How can a small protein grip a surface that mixes charged arginines and polar hydroxyls with exposed nonpolar side chains? This site on 2-isopropylmalate synthase from Actinomycetes poses that problem to a 94-residue minibinder.

Target sequence: MRFRTTIELNGKTATGFEIPAETVEALGGGRRPAVNVTINDHTYRSTVATMGGRFMVPLSAENRQGSGVAAGDEVEVKVTLDTAPREVTVPGDLAAALDAAPEAKRFFESLSYSRKRWHVLNVEGAKKPETRRRRVADTVARLAEGVA

Starting binder: MSEKEFVESVVESAKEFLRENGFRILSVEVGDYGAARLTVSTKNGEEVDIFVVPEDEDFVYVIIEKGGREYEMIIFQSMAKEALEMFLEEYVLN

Computed backbone of the complex, before any changes:
């Protein structure tokens, strides 16, 4: 699906764009579909949001930079339905710790994308190595007890 | 507003709204880089997780996990309270 839209500023620096309601309907993924967005040969994954009766897609600072656009620009957008399952990339240290703890690994693999991502973000966000090691250990211990 | 401050404001707004609607806050977990996990109990004792995950300073993902199902919404800072309350009303209160 292709359409032209203007990159909107929401607040000080928040950006996004509106998708026509007929385009959302034609995508066939419901009212808040997961989508692949392409602007100026830059493709990223996102989700359609509803805001005040409008369908909006966010455009993060990273994706603004990647697509070379700014608020106020009129752009052509290509949107396709994203039907691929979302997968979490598990960092090597957490993966190794899970491999050493079969019950924790089994429970982790049963978790939703969001719960898996929560654990990954908690580990990856630790800036000091000792904090990261502690969070990996705490995460595995929690998962071994069946706590998501 | 920083990403951390934005996430915290969303969490506080969610807590306030859910308490007003009879939900019990079971826990709040906040990571060092500002992501948050809010666990609440419904009036019927069902546990619901609500994740607030920053993308940049301007918007967050709010994810509701309830009954084995997952619902996601993107919330811009400029409309955070209204958007959050609509999302919680639709998927947590019902």

Every structure and change in binding described here is computed, not measured. Each candidate edits the baseline, the best binder so far.

## Candidate 1

Problem: True or false: Tyr33Ile/Glu65Asn weakens predicted binding.

Solution: False; predicted binding barely shifts, and the baseline stays. In a binder loop, Ile33 keeps target Leu121 but loses Asn122 and Gly125. On strand 4, Asn65 still hydrogen-bonds to target Ser112 but gives up the salt bridge to Arg115. These losses appear tolerable here.

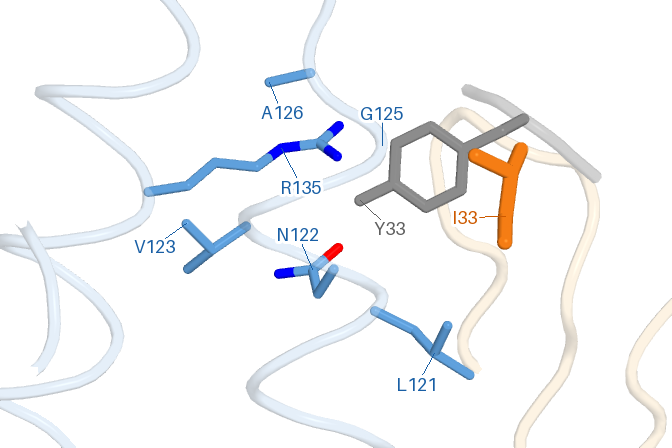
Tyr33Ile, with the old side chain gray and the new orange, near target Leu121, Asn122 and Gly125 in blue. Here and below, any dashes link polar atoms that lie close in one sampled model; the description keeps to bonds found in a majority of the models.

## Candidate 2

Problem: Should I expect Ala36Tyr/Phe59Leu to leave binding intact, or change it?

Solution: Expect a change for the worse. In the baseline, Ala36 on strand 2 grazes target Trp118, and Phe59 on strand 4 rests against target Pro58 and Ser60. The candidate cannot be placed reliably, so contacts cannot explain the decline.

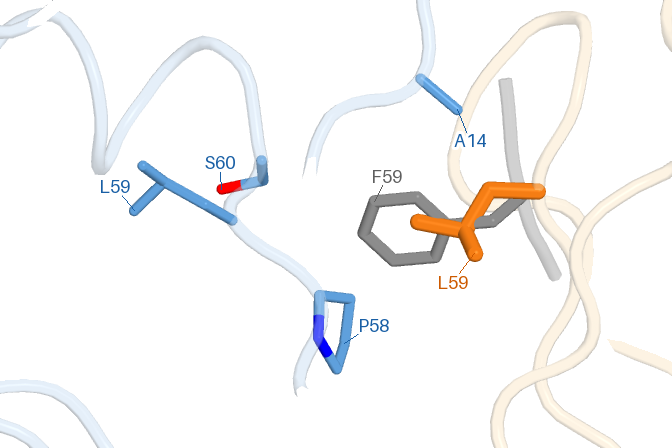
Phe59Leu near target Pro58 and Ser60.

## Candidate 3

Problem: Does Val53Phe/Ala83Glu compromise predicted recognition of the target?

Solution: No, predicted recognition improves greatly, and this becomes the baseline. On strand 3, Val53 hardly reaches the target helix, whereas Phe53 lies against its Ser114, Arg117, Trp118 and Leu121, plausibly filling vacant space. On binder helix 2, Glu83 hydrogen-bonds to target Thr50, where alanine has no lasting partner. Both edits may contribute.

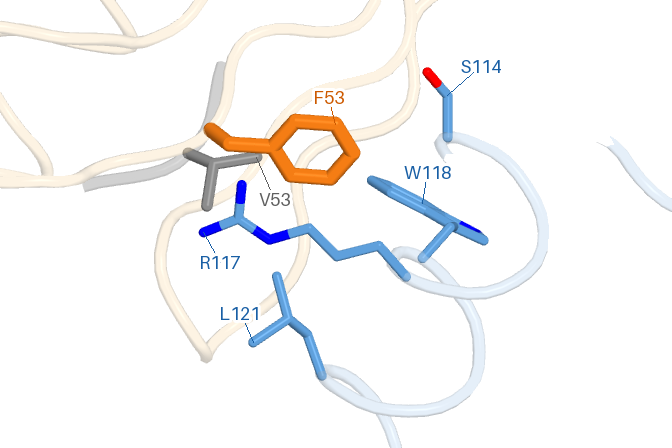
Val53Phe beside target Ser114, Arg117, Trp118 and Leu121.

## Candidate 4

Problem: True or false: Phe53Tyr/Glu65Ser makes a weaker predicted binder.

Solution: True, it is predicted to weaken. Tyr53 keeps most of the ring's packing and hydrogen-bonds to the backbone of target Ser114. Short, neutral Ser65 loses glutamate's bonds to target Ser112 and Arg115. That loss, or the cost of stripping water from tyrosine's hydroxyl, could be responsible.

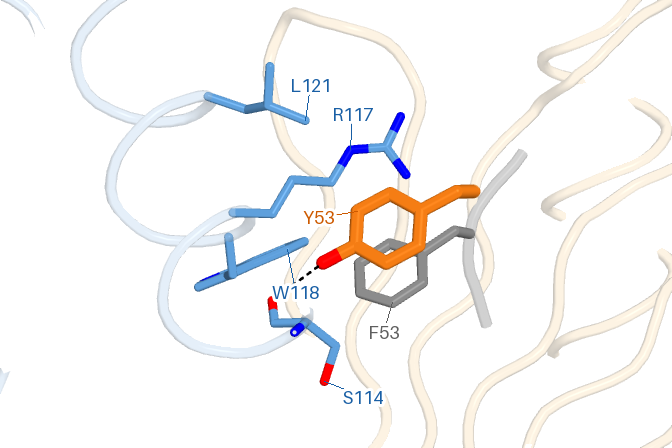
Phe53Tyr beside target Ser114, Arg117 and Trp118.

## Candidate 5

Problem: Should I expect Phe53Gln/Glu83Gln to preserve binding, or alter it?

Solution: Expect weaker binding. Gln53 hydrogen-bonds to target Ser114 and Arg117 but leaves Trp118, and binder Tyr33 also loses packing. Gln83 still reaches target Thr50, through its backbone, and touches Met51. The new polar contacts apparently do not repay the lost aromatic ones.

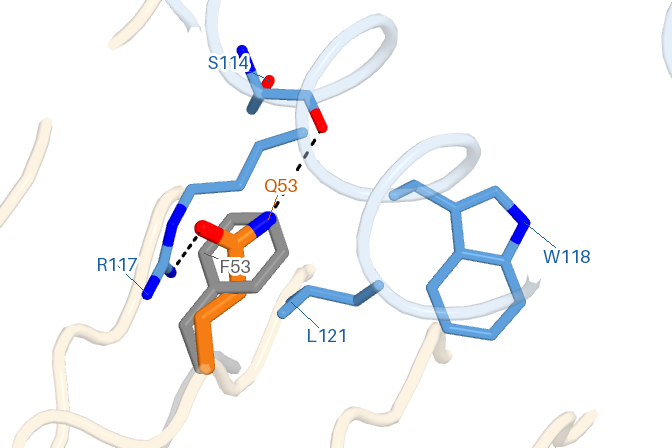
Phe53Gln with target Ser114, Arg117 and Trp118.

## Candidate 6

Problem: Does Arg37Asp/Glu65Arg/Glu83Gln compromise modelled recognition?

Solution: Yes, modelled recognition suffers. On strand 2, Asp37 turns a like-charge encounter with target Arg115 into a salt bridge but drops the backbone bond to Ala148. Binder positions 49 and 65 lose their own bridges to that arginine, suggesting a poor trade overall. Gln83 bonds to the backbone of target Thr50.

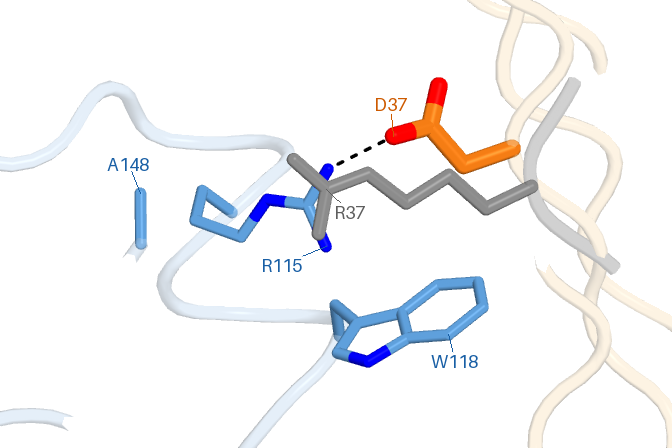
Arg37Asp near target Arg115, Trp118 and Ala148.

## Candidate 7

Problem: True or false: Phe51Leu/Met73Asp lowers predicted affinity.

Solution: True, predicted affinity falls. On strand 3, Leu51 meets target Ser114, Arg115 and Trp118, just as phenylalanine does. On strand 5, Asp73 forms a salt bridge with target Arg32, which methionine only brushes. These contacts do not explain the result, though binder Phe59 and Ile63 lose some packing.

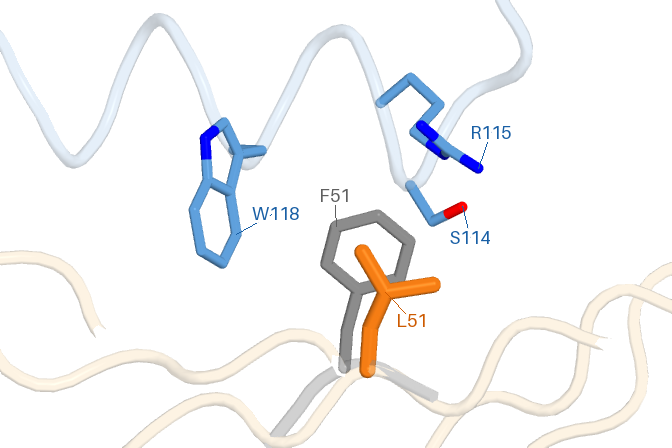
Phe51Leu beside target Ser114, Arg115 and Trp118.

## Candidate 8

Problem: Should I expect Arg37Tyr/Tyr61Asp/Glu65Asp to leave binding intact, or change it?

Solution: Expect a change for the better; all three edits enter the baseline. Tyr37 hydrogen-bonds to target Arg115 instead of crowding it with positive charge. On strand 4, Asp61 exchanges tyrosine's contact with target Arg86 for a salt bridge to Arg117. Asp65 keeps target Ser112 but loses Arg115. Better charge matching may be the cause, but no edit is isolated.

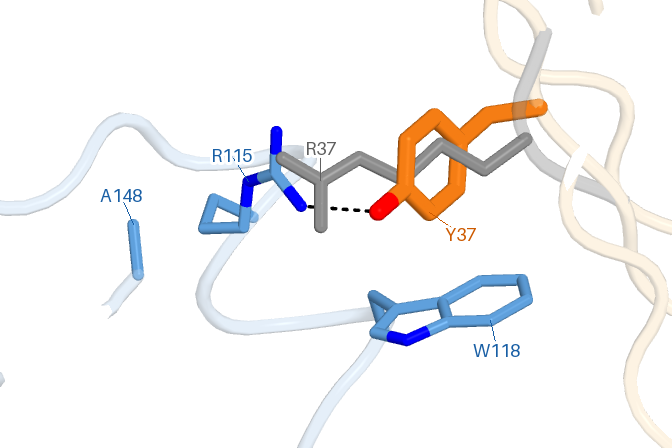
Arg37Tyr near target Arg115, Trp118 and Ala148.

## Candidate 9

Problem: Does Asp58Lys/Ile74Gln compromise predicted recognition?

Solution: Yes, predicted recognition is compromised. On strand 4, Asp58 skims the target loop around Lys12, while Lys58 leans on its Asn10 and Thr15. On strand 5, Gln74 retains target Pro58 and adds a hydrogen bond to Ser46. Positive charge near a lysine, or polarity against proline, may be the cost.

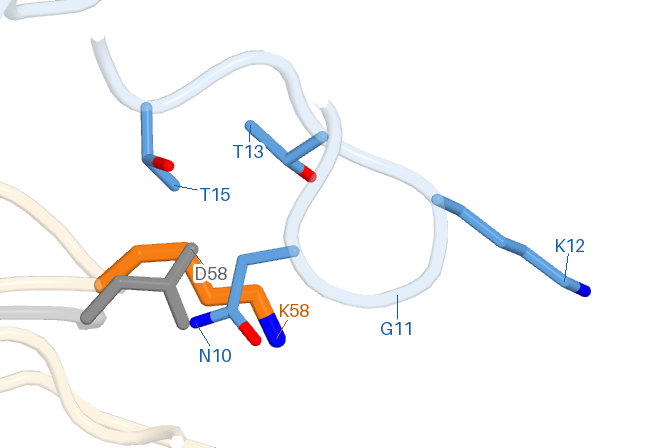
Asp58Lys beside target Asn10, Lys12 and Thr15.

## Candidate 10

Problem: True or false: Phe53Glu/Asp65Asn weakens computed binding.

Solution: False; computed binding hardly moves, so the baseline stands. Glu53 loses target Ser114 but keeps Leu121 and forms a salt bridge with Arg117. Asn65 gives up its hydrogen bond to target Ser112. Charge pairing, including new bridges from binder Glu29, may offset the missing ring.

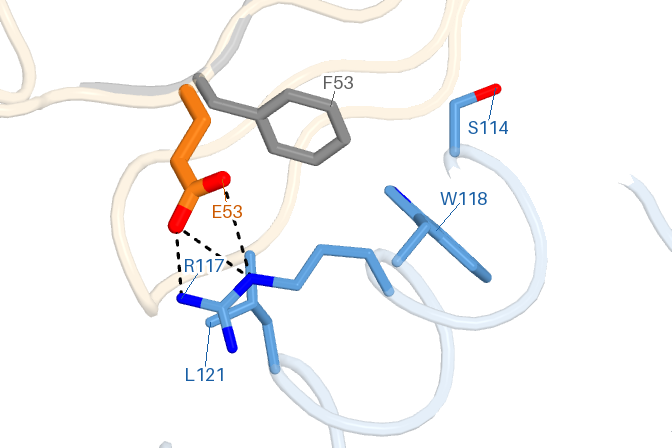
Phe53Glu with target Arg117 and Leu121.

## Candidate 11

Problem: Should I expect Ala35Gly/Asp65Glu/Met73Ser to preserve binding, or alter it?

Solution: Expect it to worsen. Gly35 on strand 2 and Ser73 largely surrender the packing against target Trp118 and Arg32, respectively. Glu65 adds a hydrogen bond to target Ser114. The whole binder also shifts and its Phe51 leaves target Trp118, making blame hard to assign.

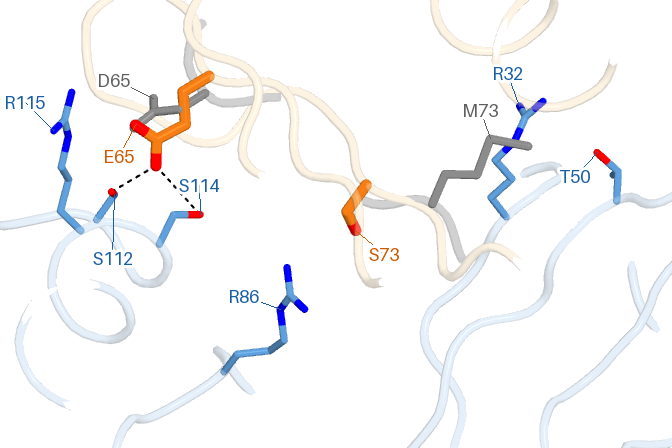
Asp65Glu/Met73Ser with target Arg32, Ser112 and Ser114.

## Candidate 12

Problem: Does Tyr37Arg/Glu83Asn compromise modelled recognition?

Solution: No, modelled recognition improves, and both edits carry forward. Arg37 trades tyrosine's hydrogen bond to target Arg115 for one to the Ala148 backbone, despite nearby positive charges. Asn83 loses the bond to target Thr50, while binder Asp65 gains a salt bridge to target Arg115. Either edit could drive the gain, so a like-charge neighbor alone does not rule out a residue.

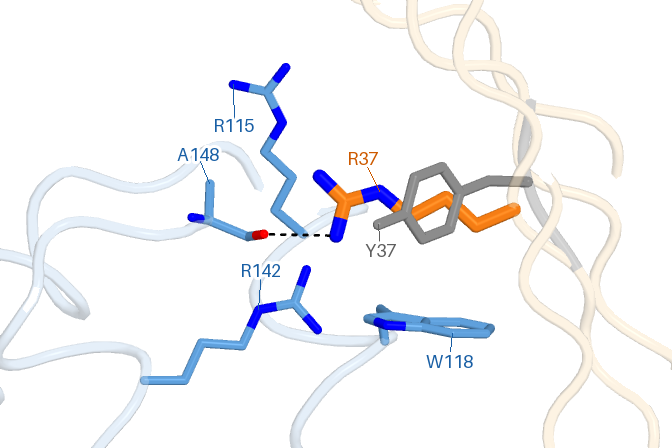
Tyr37Arg among target Arg115, Trp118, Arg142 and Ala148.

## Candidate 13

Problem: True or false: Arg37Gln/Phe76Tyr makes a weaker predicted binder.

Solution: False; predicted binding is about the same, and neither edit is kept. On strand 5, Tyr76 preserves phenylalanine's contacts with target Thr15, Met51, Met56 and Pro58, adding Ala14, Ala49 and a bond to the Thr15 backbone. Gln37 bonds to target Arg115 instead of Ala148, and binder Asp65 loses its bridge. Gains and losses may cancel.

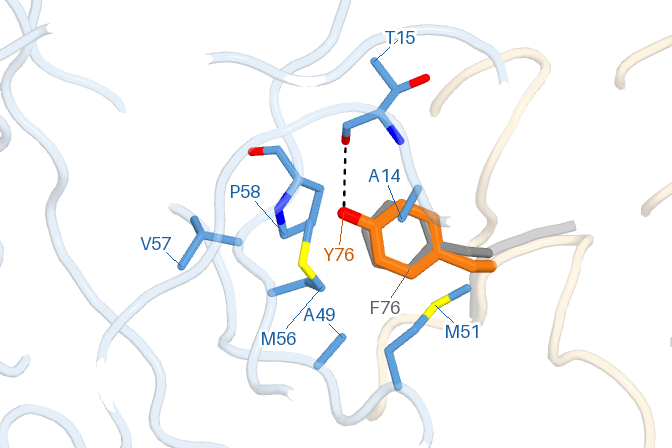
Phe76Tyr among target Thr15, Met51, Met56 and Pro58.

## Candidate 14

Problem: Should I expect Asp65Gln/Glu70Tyr to leave binding intact, or change it?

Solution: Expect a large change for the worse. Glu70, on strand 5, hydrogen-bonds to target Ser112 and Ser114 and the backbone of Tyr113 and Ser114. Tyr70 abandons this network for contacts with target Arg86 and Tyr113, while Gln65 loses its bonds to target Ser112 and Arg115. Carboxylates probably suit this spot because the start of a helix exposes backbone NH groups.

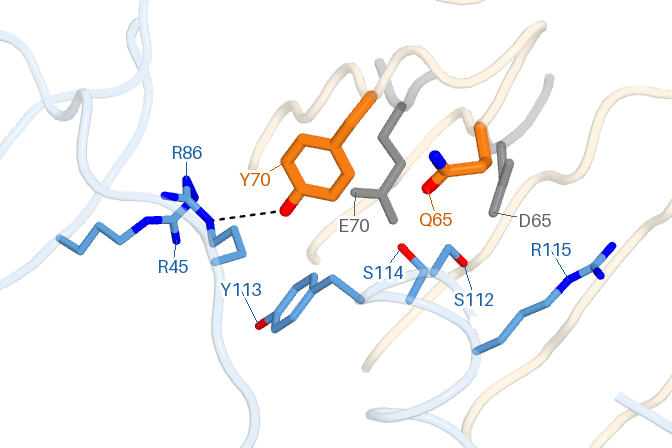
Asp65Gln/Glu70Tyr near target Arg86, Ser112, Tyr113, Ser114 and Arg115.

## Candidate 15

Problem: Does Met73Ala/Phe76Tyr compromise predicted recognition?

Solution: No, predicted recognition improves, giving a new baseline. Ala73 mostly withdraws from target Arg32. Tyr76 again adds target Ala14, Ala49 and the Thr15 backbone bond, this time with binder Arg37 retained. A hydroxyl-tipped ring seems suited to this nonpolar patch edged by backbone, although Ala73 may share the credit.

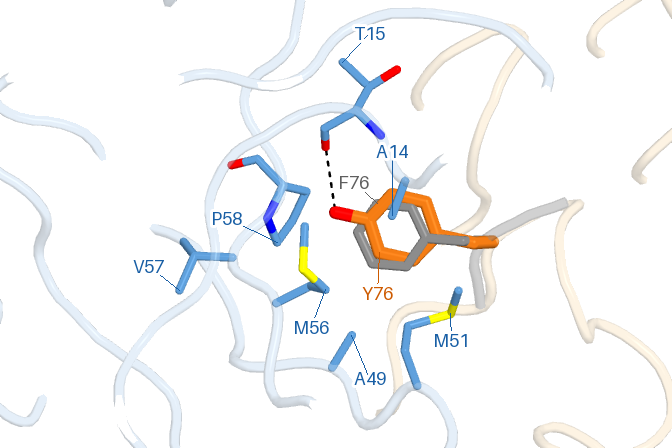
Phe76Tyr among target Ala14, Thr15, Ala49 and Met51.

## Candidate 16

Problem: True or false: Glu70Asp/Tyr76Ile lowers predicted affinity.

Solution: True, predicted affinity drops sharply. Asp70 keeps the charge but holds no stable contact, perhaps being too short for glutamate's network. The binder shifts, and Ile76 leaves the patch around target Met51 for Tyr113 and Thr47. Both footholds disappear together, so their costs cannot be separated.

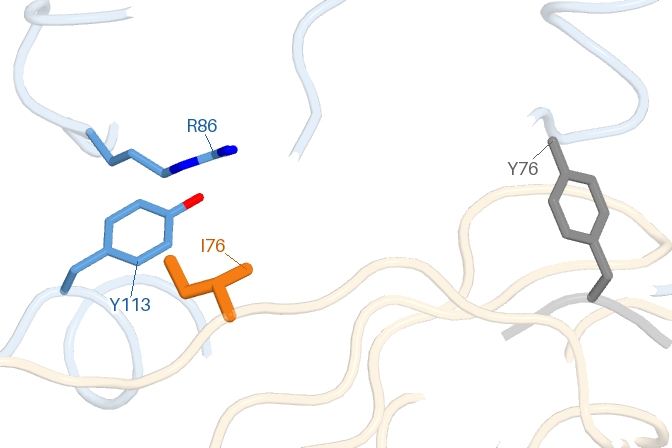
Tyr76Ile near target Arg86 and Tyr113, with the old binder overlaid on the new pose.

## Candidate 17

Problem: Should I expect Asp49Phe/Asp58Leu to preserve binding, or alter it?

Solution: Expect weaker binding. On strand 3, Phe49 replaces a salt bridge to target Arg115 with simple packing. Leu58 touches target Asn10 and Thr13 but forfeits the hydrogen bonds that aspartate now makes to Thr15. Nonpolar contact seems a poor substitute for these polar pairings.

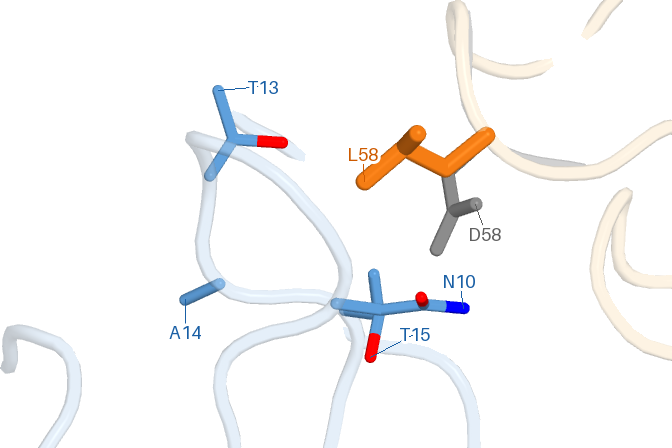
Asp58Leu beside target Asn10, Thr13 and Thr15.

## What the target wants

Candidate 15 is the best overall and is predicted to bind far better than the start. Its net edits are Val53Phe/Tyr61Asp/Glu65Asp/Met73Ala/Phe76Tyr/Ala83Asn.

Final binder: MSEKEFVESVVESAKEFLRENGFRILSVEVGDYGAARLTVSTKNGEEVDIFVFPEDEDFVDVIIDKGGREYEAIIYQSMAKENLEMFLEEYVLN

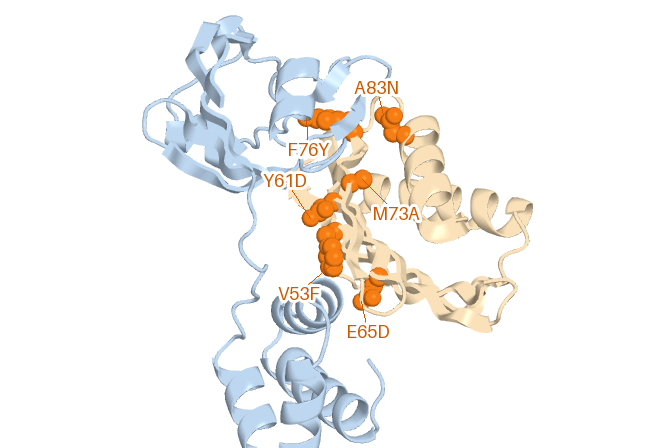
The final complex, with the target pale blue, the binder pale orange and side chains that differ from the start as orange spheres.

The predictions favor aromatic binder residues at two patches: Phe51 and Phe53 against the target helix bearing Trp118, and Phe59 and Tyr76 around target Pro58. They also favor well-placed acids, notably binder Glu70 at the start of that helix, Asp49 and Asp65 by target Arg115, binder Asp61 by target Arg117, and binder Asp58 by target Thr15. Binder Arg37 is accommodated despite its charge.

Because edits come in groups, each preference is an inference. With that caution, the predictions argue against swapping the binder's rings for aliphatic side chains, shortening or replacing its Glu70, trimming its Ala35, or making its interface acids greasy or positive.